How does an antibody grip a surface where positive and negative charges sit side by side? This site on the Peptidase S12 Pab87-related C-terminal domain-containing protein from Roseivirga combines a lysine-rich helix with strands and loops that mix acids, bases and a few hydrophobic side chains. Burying a charge costs it some of its water, so a binder needs to offer suitable partners in return.

Target sequence: MKTNQKQQTIRVSLFTLIAIALFQFGGQAQSKQEQGITVPKKTMKAYVGSYEMQKDTFLKIEIEKNNLQAVGPDEKVYELVPITNSRFFLKAFGVDIEFVKNDKDKITKLLMIREDGQQLEAIRVDED

Starting antibody Fv: VH: QITLKESGPTLVKPTQTLTLTCTVSGFRLSLYVMHWIRQPPGKALEWLGVIYVGGRKYYNAAFMSRLTITKDNSKNQVVLTMNNMDPVDTATYYCAREKDGILALAYWGQGTLVTVSS VL: DIQMTQSPSSLSASVGDRVTITCKASQDIDEDLAWYQQKPGKAPKLLIYDADNRATGVPDRFSGSGYGTDFTFTISSLQPEDIATYFCQQYYDYPRTFGQGTKLEIK

Predicted complex (target, then binder):
Amino acid sequence: MKTNQKQQTIRVSLFTLIAIALFQFGGQAQSKQEQGITVPKKTMKAYVGSYEMQKDTFLKIEIEKNNLQAVGPDEKVYELVPITNSRFFLKAFGVDIEFVKNDKDKITKLLMIREDGQQLEAIRVDED
Amino acid sequence: QITLKESGPTLVKPTQTLTLTCTVSGFRLSLYVMHWIRQPPGKALEWLGVIYVGGRKYYNAAFMSRLTITKDNSKNQVVLTMNNMDPVDTATYYCAREKDGILALAYWGQGTLVTVSS
Amino acid sequence: DIQMTQSPSSLSASVGDRVTITCKASQDIDEDLAWYQQKPGKAPKLLIYDADNRATGVPDRFSGSGYGTDFTFTISSLQPEDIATYFCQQYYDYPRTFGQGTKLEIK
């Protein structure tokens, strides 16, 4: 049984980062099934980018076939279900993702938000 | 400074397999979507395929049976493999990167001309 | 596949002229259209994205417009360094597709 050893060489996973930063308090995340709204593709394109959760640890937001998805440091792809134009449900972890604009209408970060309101902030990496 | 550079053979014989390597610098390859495009002499650009950050790939159906795109993030390399080359595959081959917030191809390598002939 | 048809295939203009190139998509592509400049022996350079946004560092004389199927690229006052072939490209769907190009010459 050597398959577990290869997975252990991945030092950080998205699940681990969410669990560490958000403290696993309270109940289970509720499913926000299938009532996702349609978000304009132009709006979703603005969210595409890398968001730093801690030094050298990134959540990549990308668009594929008109859907946003998140890619963790473990290189696994996670579905995002739109709730509002700026708020998405990260289905695999039962948390919300909120994209945040600054005063110049630019997306500068995202928040990962548990049902109980606890948050993890990930800062958008400047393009270059 | 962001750079992309294609390298590999400039001459292959018909039926041979082409392997081209795109070596990147100035950004973390693991965080960006990469494309391969070619341009036959005097003709339009032809999109070949894409590799996403999570490893998902899409290929142009015209080339899908003989085309493979892979990457090695630790080496900052994206690799194009194209089997069963034919003289009509003579072209300049480019790798390119999307810019975040813009799905168009903002960064291009200089290109490498591959000639397929006996 | 979404076909992109450019017009004209070539044109010749004088320095200072206004130049207009069109691109038609075979289906609605929203604003998912880019314009590239390619000089002889060089890779394409992105000029315009999302139909009407200039890429960083692109001079103000370059502009684009359009939505849906009909798109226009304009050089307001042609300069000698603008000798190139110009391509449109859609990124609405896969495969990505390019127009056949417009060769621009200065006379």

Every structure here, and every gain, loss or neutral effect, is a computational estimate rather than a measurement. Residues are numbered sequentially along each chain, not by an antibody scheme. Each mutant is made from and compared with the running best, initially the starting Fv.

Q: What does heavy-chain p.Arg28Met do in CDR-H1?

A: It is disfavored by the calculation. Arginine lies against target Phe58 and forms a salt bridge with target Asp56. Methionine preserves the contact with the ring but cannot pair with the acid, which probably explains the loss.

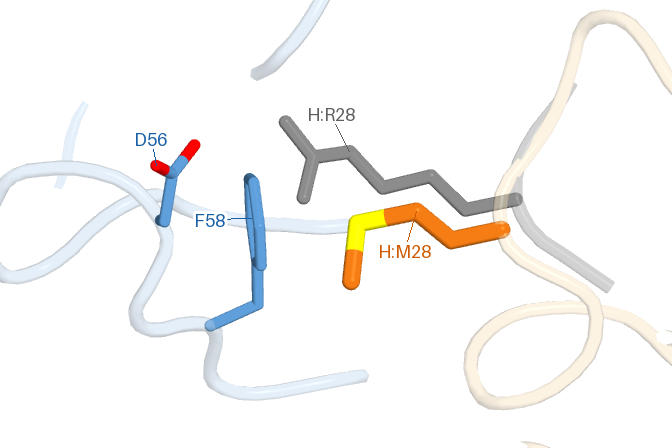
Heavy-chain p.Arg28Met near target Asp56 and Phe58, with the old side chain gray, the new one orange and target residues blue. Throughout, dashed lines are the polar contacts of just the one model drawn; some don't hold up in repeat predictions, and the text doesn't count them.

Q: How does heavy-chain p.Gly101Glu fare in CDR-H3?

A: This mutant is predicted to bind more tightly and becomes the running best. Glycine offers a backbone hydrogen bond to target Val48, whereas glutamate rests against target Ala46 and forms a salt bridge with target Arg124. The new pairing appears to outweigh losing both that backbone bond and a hydrogen bond from heavy-chain Tyr32 to target Glu127.

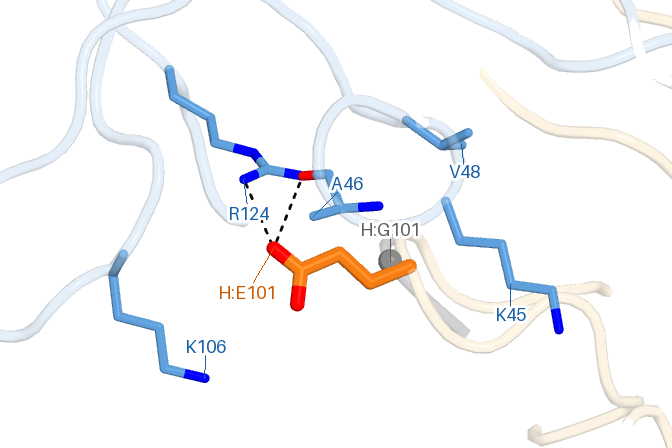
Heavy-chain p.Gly101Glu with target Ala46, Val48 and Arg124.

Q: What follows from heavy-chain p.Leu31Asn in CDR-H1?

A: The calculation strongly disfavors it. The backbone hydrogen bond to target Lys60 survives, but leucine's contact with target Phe58 disappears, and heavy-chain Asp100 parts from target Val48. A polar amide seems a poor cover for an aromatic ring, even with a new backbone hydrogen bond between heavy-chain Arg28 and target Asp128.

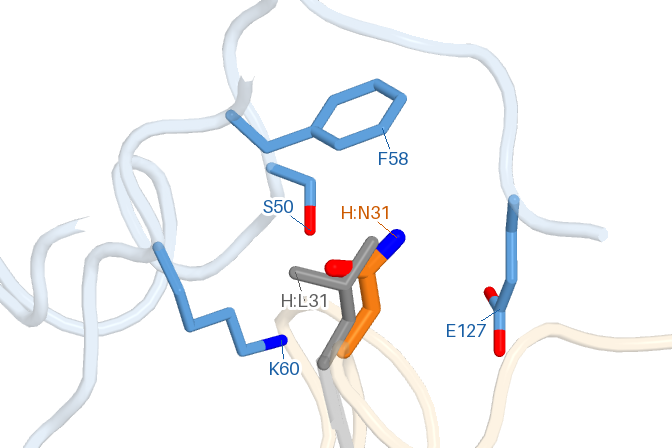
Heavy-chain p.Leu31Asn with target Phe58 and Lys60.

Q: What happens with heavy-chain p.Asp100Ser in CDR-H3?

A: Binding is predicted to be weaker. Aspartate sits against target Val48 and Gly49 and pairs with target Lys60, while serine only grazes the surface. Other contacts rearrange too, with heavy-chain Leu31 moving its backbone hydrogen bond from target Lys60 to target Ser50. The missing salt bridge is a likely cause.

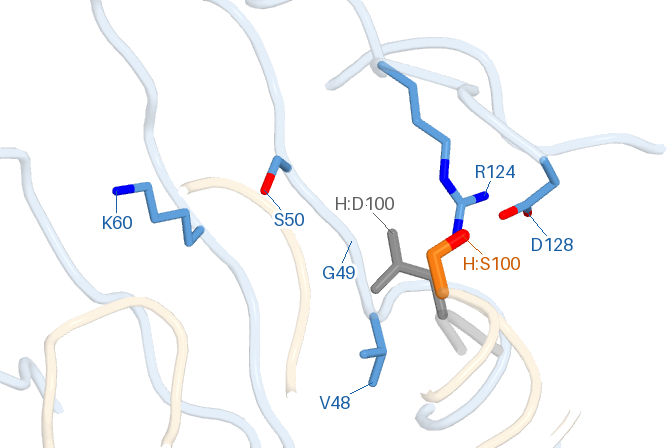
Heavy-chain p.Asp100Ser with target Val48, Gly49 and Lys60.

Q: How does heavy-chain p.Arg28His compare in CDR-H1?

A: It is predicted to bind more weakly. In the running best, arginine touches target Phe58 and forms salt bridges with target Asp56 and Glu127. Histidine, shorter and mostly neutral, holds none of these contacts. Together with the methionine mutant, this suggests that the position needs a positive charge with some reach.

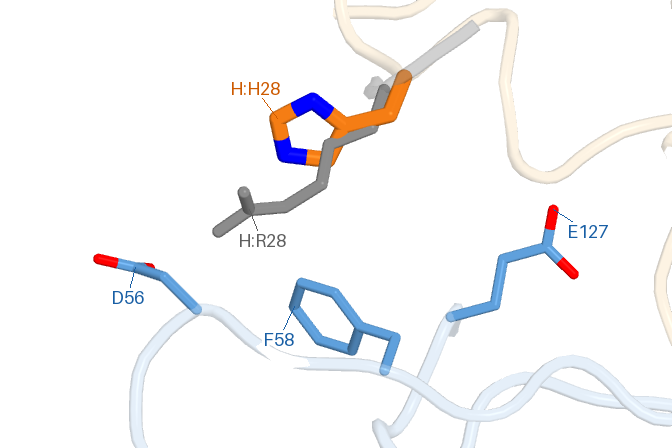
Heavy-chain p.Arg28His with target Asp56, Phe58 and Glu127.

Q: What is the effect of heavy-chain p.Leu105Ala in CDR-H3?

A: The calculation favors it, and it is carried forward. Neither residue makes lasting contact with the target, although heavy-chain Lys99 now leans on target Glu127. A smaller side chain may let the loop settle differently, but direct contacts do not explain the gain.

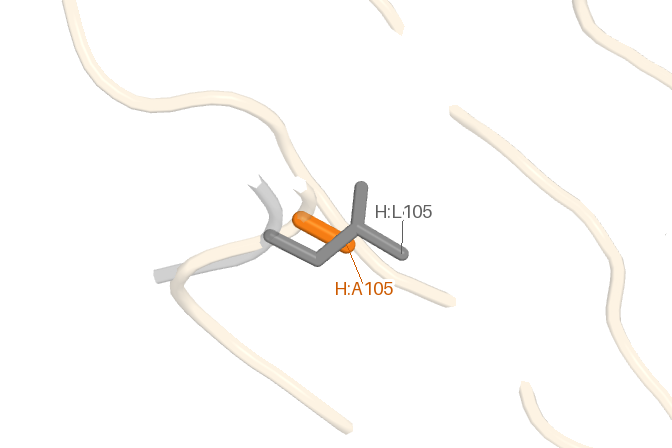
Heavy-chain p.Leu105Ala, with no target residue near enough to draw.

Q: Where does heavy-chain p.Glu101Ile in CDR-H3 leave the design?

A: It is strongly disfavored by the calculation. Glutamate contacts target Ala46 and pairs with target Arg124, a pairing that isoleucine cannot make. That loss may contribute, but the mutant cannot be placed reliably on the target, so its contacts are unknown.

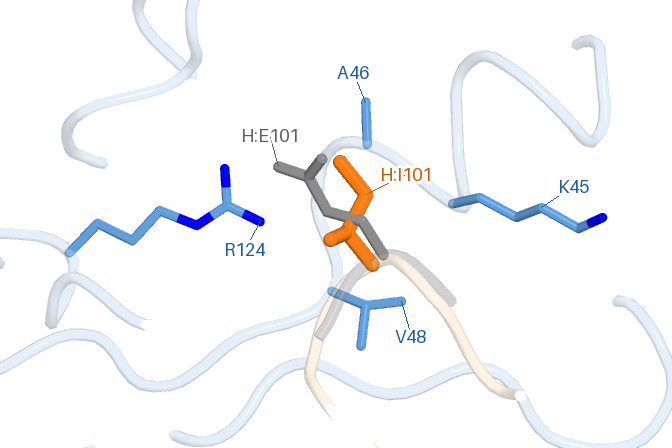
Heavy-chain p.Glu101Ile with target Ala46 and Arg124.

Q: What about heavy-chain p.Asp100Tyr, next door in the same loop?

A: Predicted binding is much weaker. Tyrosine keeps contact with target Gly49 and Glu127, adds a hydrogen bond to target Ser50 and removes a negative charge from beside target Glu127. Like serine, however, it gives up the salt bridge to target Lys60, which seems to matter more than these apparent benefits.

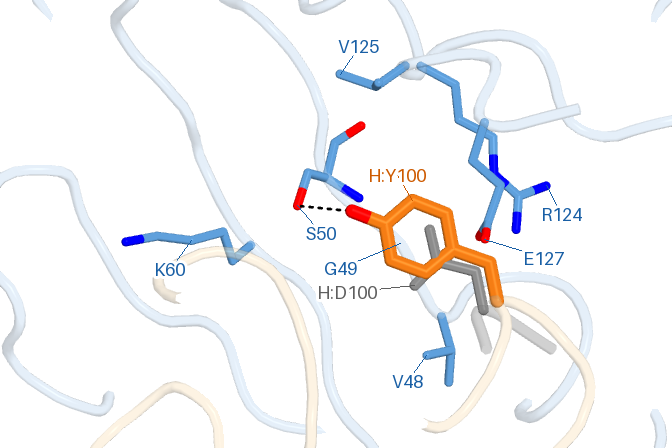
Heavy-chain p.Asp100Tyr with target Gly49, Ser50, Lys60 and Glu127.

Q: What does light-chain p.Tyr92His do in CDR-L3?

A: Predicted binding is essentially unchanged, and the running best keeps tyrosine. That residue only brushes target Lys41, and histidine finds no consistent partner, so there appears to be little at stake in this swap.

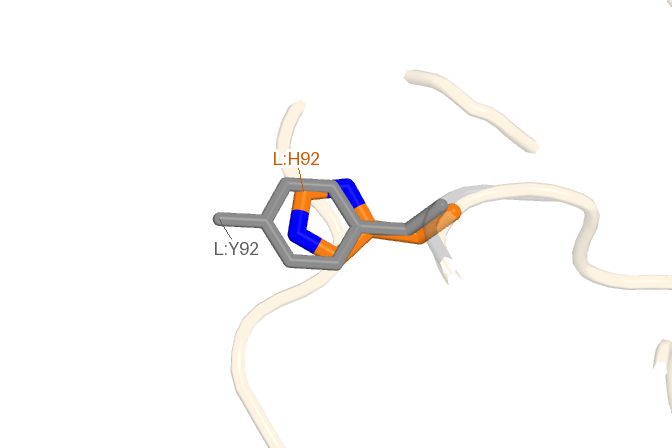
Light-chain p.Tyr92His, with no target residue close enough to show.

Q: How does heavy-chain p.Leu103Asp fare in CDR-H3?

A: The calculation disfavors it by a wide margin. Leucine lies against target Lys45, while the mutant yields no trustworthy bound arrangement to inspect. An acid might look like a natural partner for lysine, but much of a lysine side chain is hydrocarbon, and leucine may be serving as cover for that part.

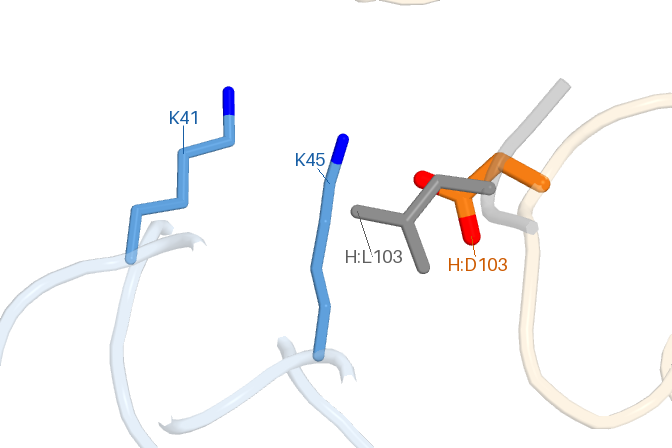
Heavy-chain p.Leu103Asp with target Lys41 and Lys45.

Q: What comes of heavy-chain p.Arg56Lys in CDR-H2?

A: This mutant is predicted to bind more tightly and takes over as the running best. Arginine both touches target Glu64 and forms a salt bridge with it, whereas lysine keeps the touch without the bridge. The contacts do not account for the improvement.

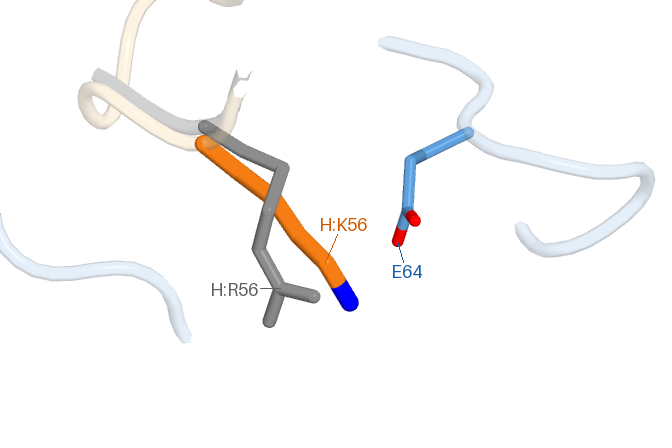
Heavy-chain p.Arg56Lys with target Glu64.

Q: What happens with light-chain p.Tyr94Asp in CDR-L3?

A: It is favored by the calculation and joins the running best. Tyrosine skims target Lys65, while aspartate makes a backbone hydrogen bond with it. Elsewhere, heavy-chain Gly54 gains a backbone hydrogen bond to target Glu62, heavy-chain Leu103 reaches target Ile63, and light-chain Asp32 settles against target Lys41. A small acid beside the target's loop lysine may allow a closer fit overall.

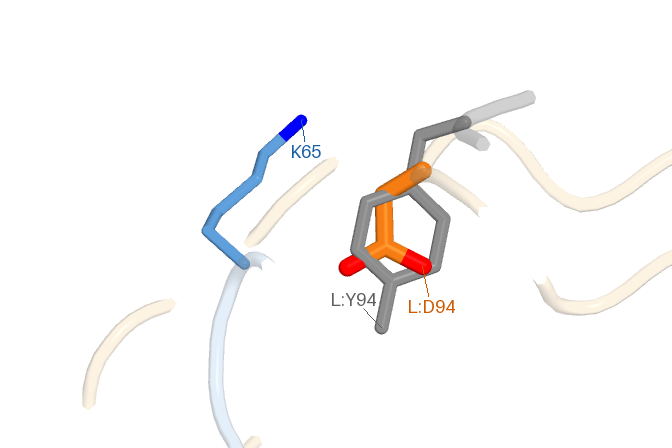
Light-chain p.Tyr94Asp with target Lys65.

Q: How does heavy-chain p.Phe27Tyr compare in CDR-H1?

A: The calculation finds little difference, so phenylalanine stays. It has no persistent target contact, and tyrosine only just reaches target Glu127. That glutamate trades a salt bridge with heavy-chain Arg97 for one with heavy-chain Arg28, an exchange that may roughly cancel out.

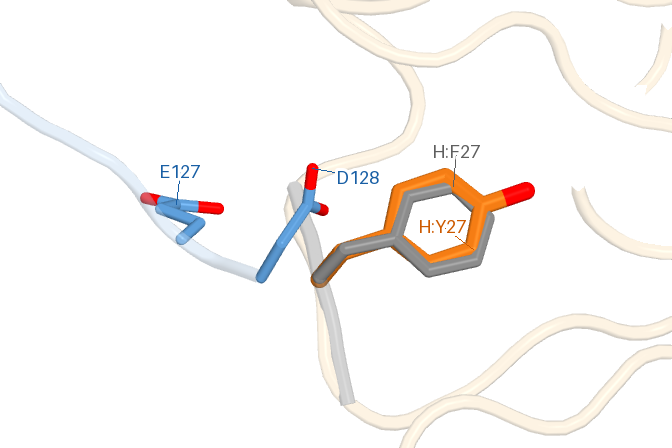
Heavy-chain p.Phe27Tyr with target Glu127 and Asp128.

Q: What is the effect of heavy-chain p.Gly54Phe in CDR-H2?

A: The mutant is predicted to bind far more weakly. The ring meets target Val71 and Glu75, but glycine's backbone hydrogen bond to target Glu62 is gone. Despite some gains elsewhere, heavy-chain Arg28, Leu31 and Tyr52 lose their packing against target Phe58, Lys60 and Glu62, respectively. The added bulk probably disturbs how both loops sit on the target's strands.

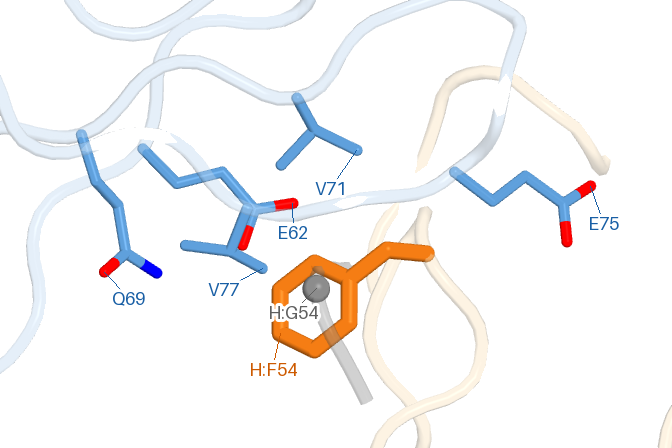
Heavy-chain p.Gly54Phe with target Glu62, Val71 and Glu75.

Q: What follows from heavy-chain p.Tyr58Lys, also in CDR-H2?

A: The calculation strongly disfavors it. Tyrosine hydrogen-bonds to target Glu64 and lies across target Glu64 and Lys65. Lysine replaces this with a salt bridge to the same glutamate, while heavy-chain Tyr52 loses contact with target Glu62 and Glu64. The ring seems to support a broad fit that a charge pair cannot replace.

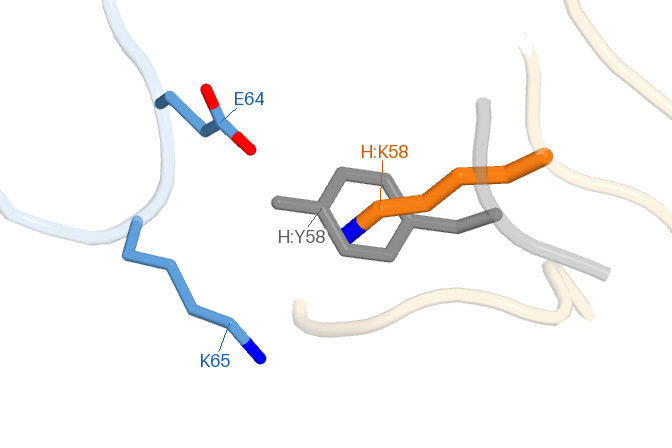
Heavy-chain p.Tyr58Lys with target Glu64 and Lys65.

Q: What does heavy-chain p.Glu101Trp do in CDR-H3?

A: Weaker binding is predicted. Glutamate nestles against target Lys45, Ala46 and Arg124 and pairs with the arginine, while tryptophan makes only glancing contacts there. With glycine, isoleucine and tryptophan all trailing glutamate, the negative charge is the likeliest source of its advantage.

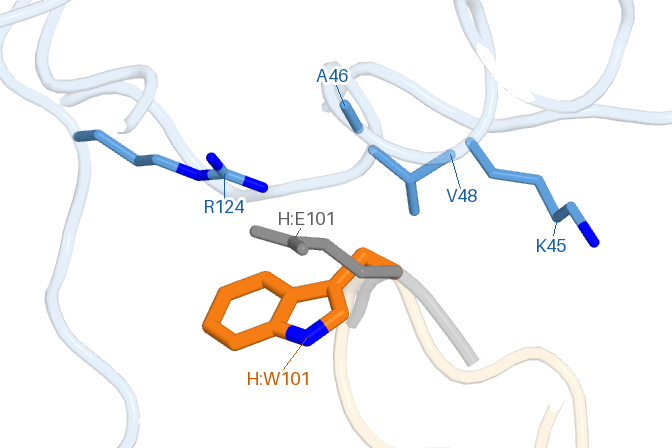
Heavy-chain p.Glu101Trp with target Lys45, Ala46, Val48 and Arg124.

Q: How does heavy-chain p.Leu103Tyr fare in the same loop?

A: It is heavily disfavored by the calculation. Tyrosine still touches target Lys45 but exchanges leucine's contact with target Ile63 for one with target Val48. Light-chain Glu31 loses its salt bridge to target Lys45, and light-chain Asp32 no longer rests against target Lys41. Taken with the aspartate mutant, this points to a space suited to a medium-sized nonpolar side chain.

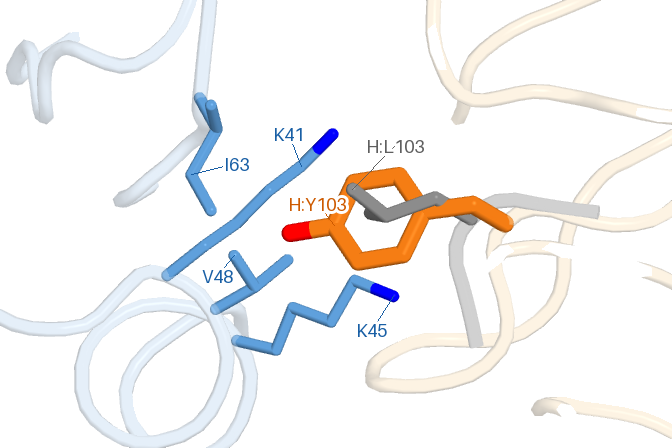
Heavy-chain p.Leu103Tyr with target Lys41, Lys45, Val48 and Ile63.

The best design overall carries heavy-chain p.Arg56Lys/p.Gly101Glu/p.Leu105Ala and light-chain p.Tyr94Asp. It is predicted to bind far more tightly than the starting Fv, and its interface is modelled with confidence.

Its sequence: VH: QITLKESGPTLVKPTQTLTLTCTVSGFRLSLYVMHWIRQPPGKALEWLGVIYVGGKKYYNAAFMSRLTITKDNSKNQVVLTMNNMDPVDTATYYCAREKDEILAAAYWGQGTLVTVSS VL: DIQMTQSPSSLSASVGDRVTITCKASQDIDEDLAWYQQKPGKAPKLLIYDADNRATGVPDRFSGSGYGTDFTFTISSLQPEDIATYFCQQYYDDPRTFGQGTKLEIK

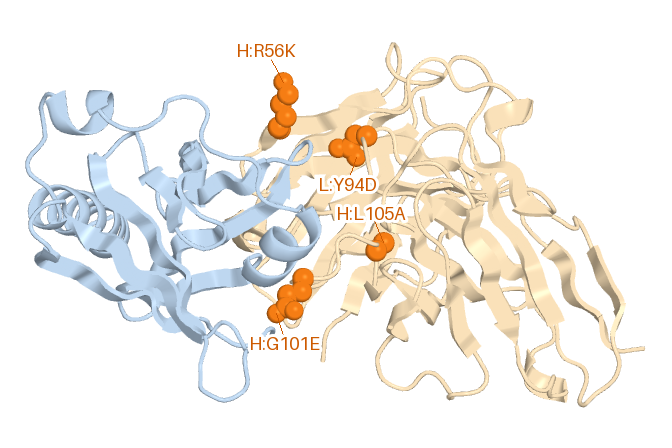
The whole final complex, with the target pale blue, the binder pale orange and side chains that differ from the start shown as orange spheres.

For this target, the predictions favor charges placed opposite specific partners. Heavy-chain Asp100 and Glu101 pair with target Lys60 and Arg124, and heavy-chain Arg28 reaches target Asp56. Light-chain Glu31, Asp32 and Asp50 meet the lysines of the target's helix, though no mutant tests them.

They also favor close-fitting uncharged side chains among those charges: heavy-chain Leu31 on target Phe58, heavy-chain Leu103 against target Lys45 and Ile63, and heavy-chain Tyr58 across target Glu64 and Lys65. Smaller residues are preferred at heavy-chain Gly54 and light-chain Asp94 and, for less evident reasons, at heavy-chain Lys56 and Ala105. The calculations argue against neutralizing the CDR-H3 acids, making the contacting leucines polar, crowding heavy-chain positions 54 and 103 with aromatic rings, or trading a well-seated tyrosine for a salt bridge.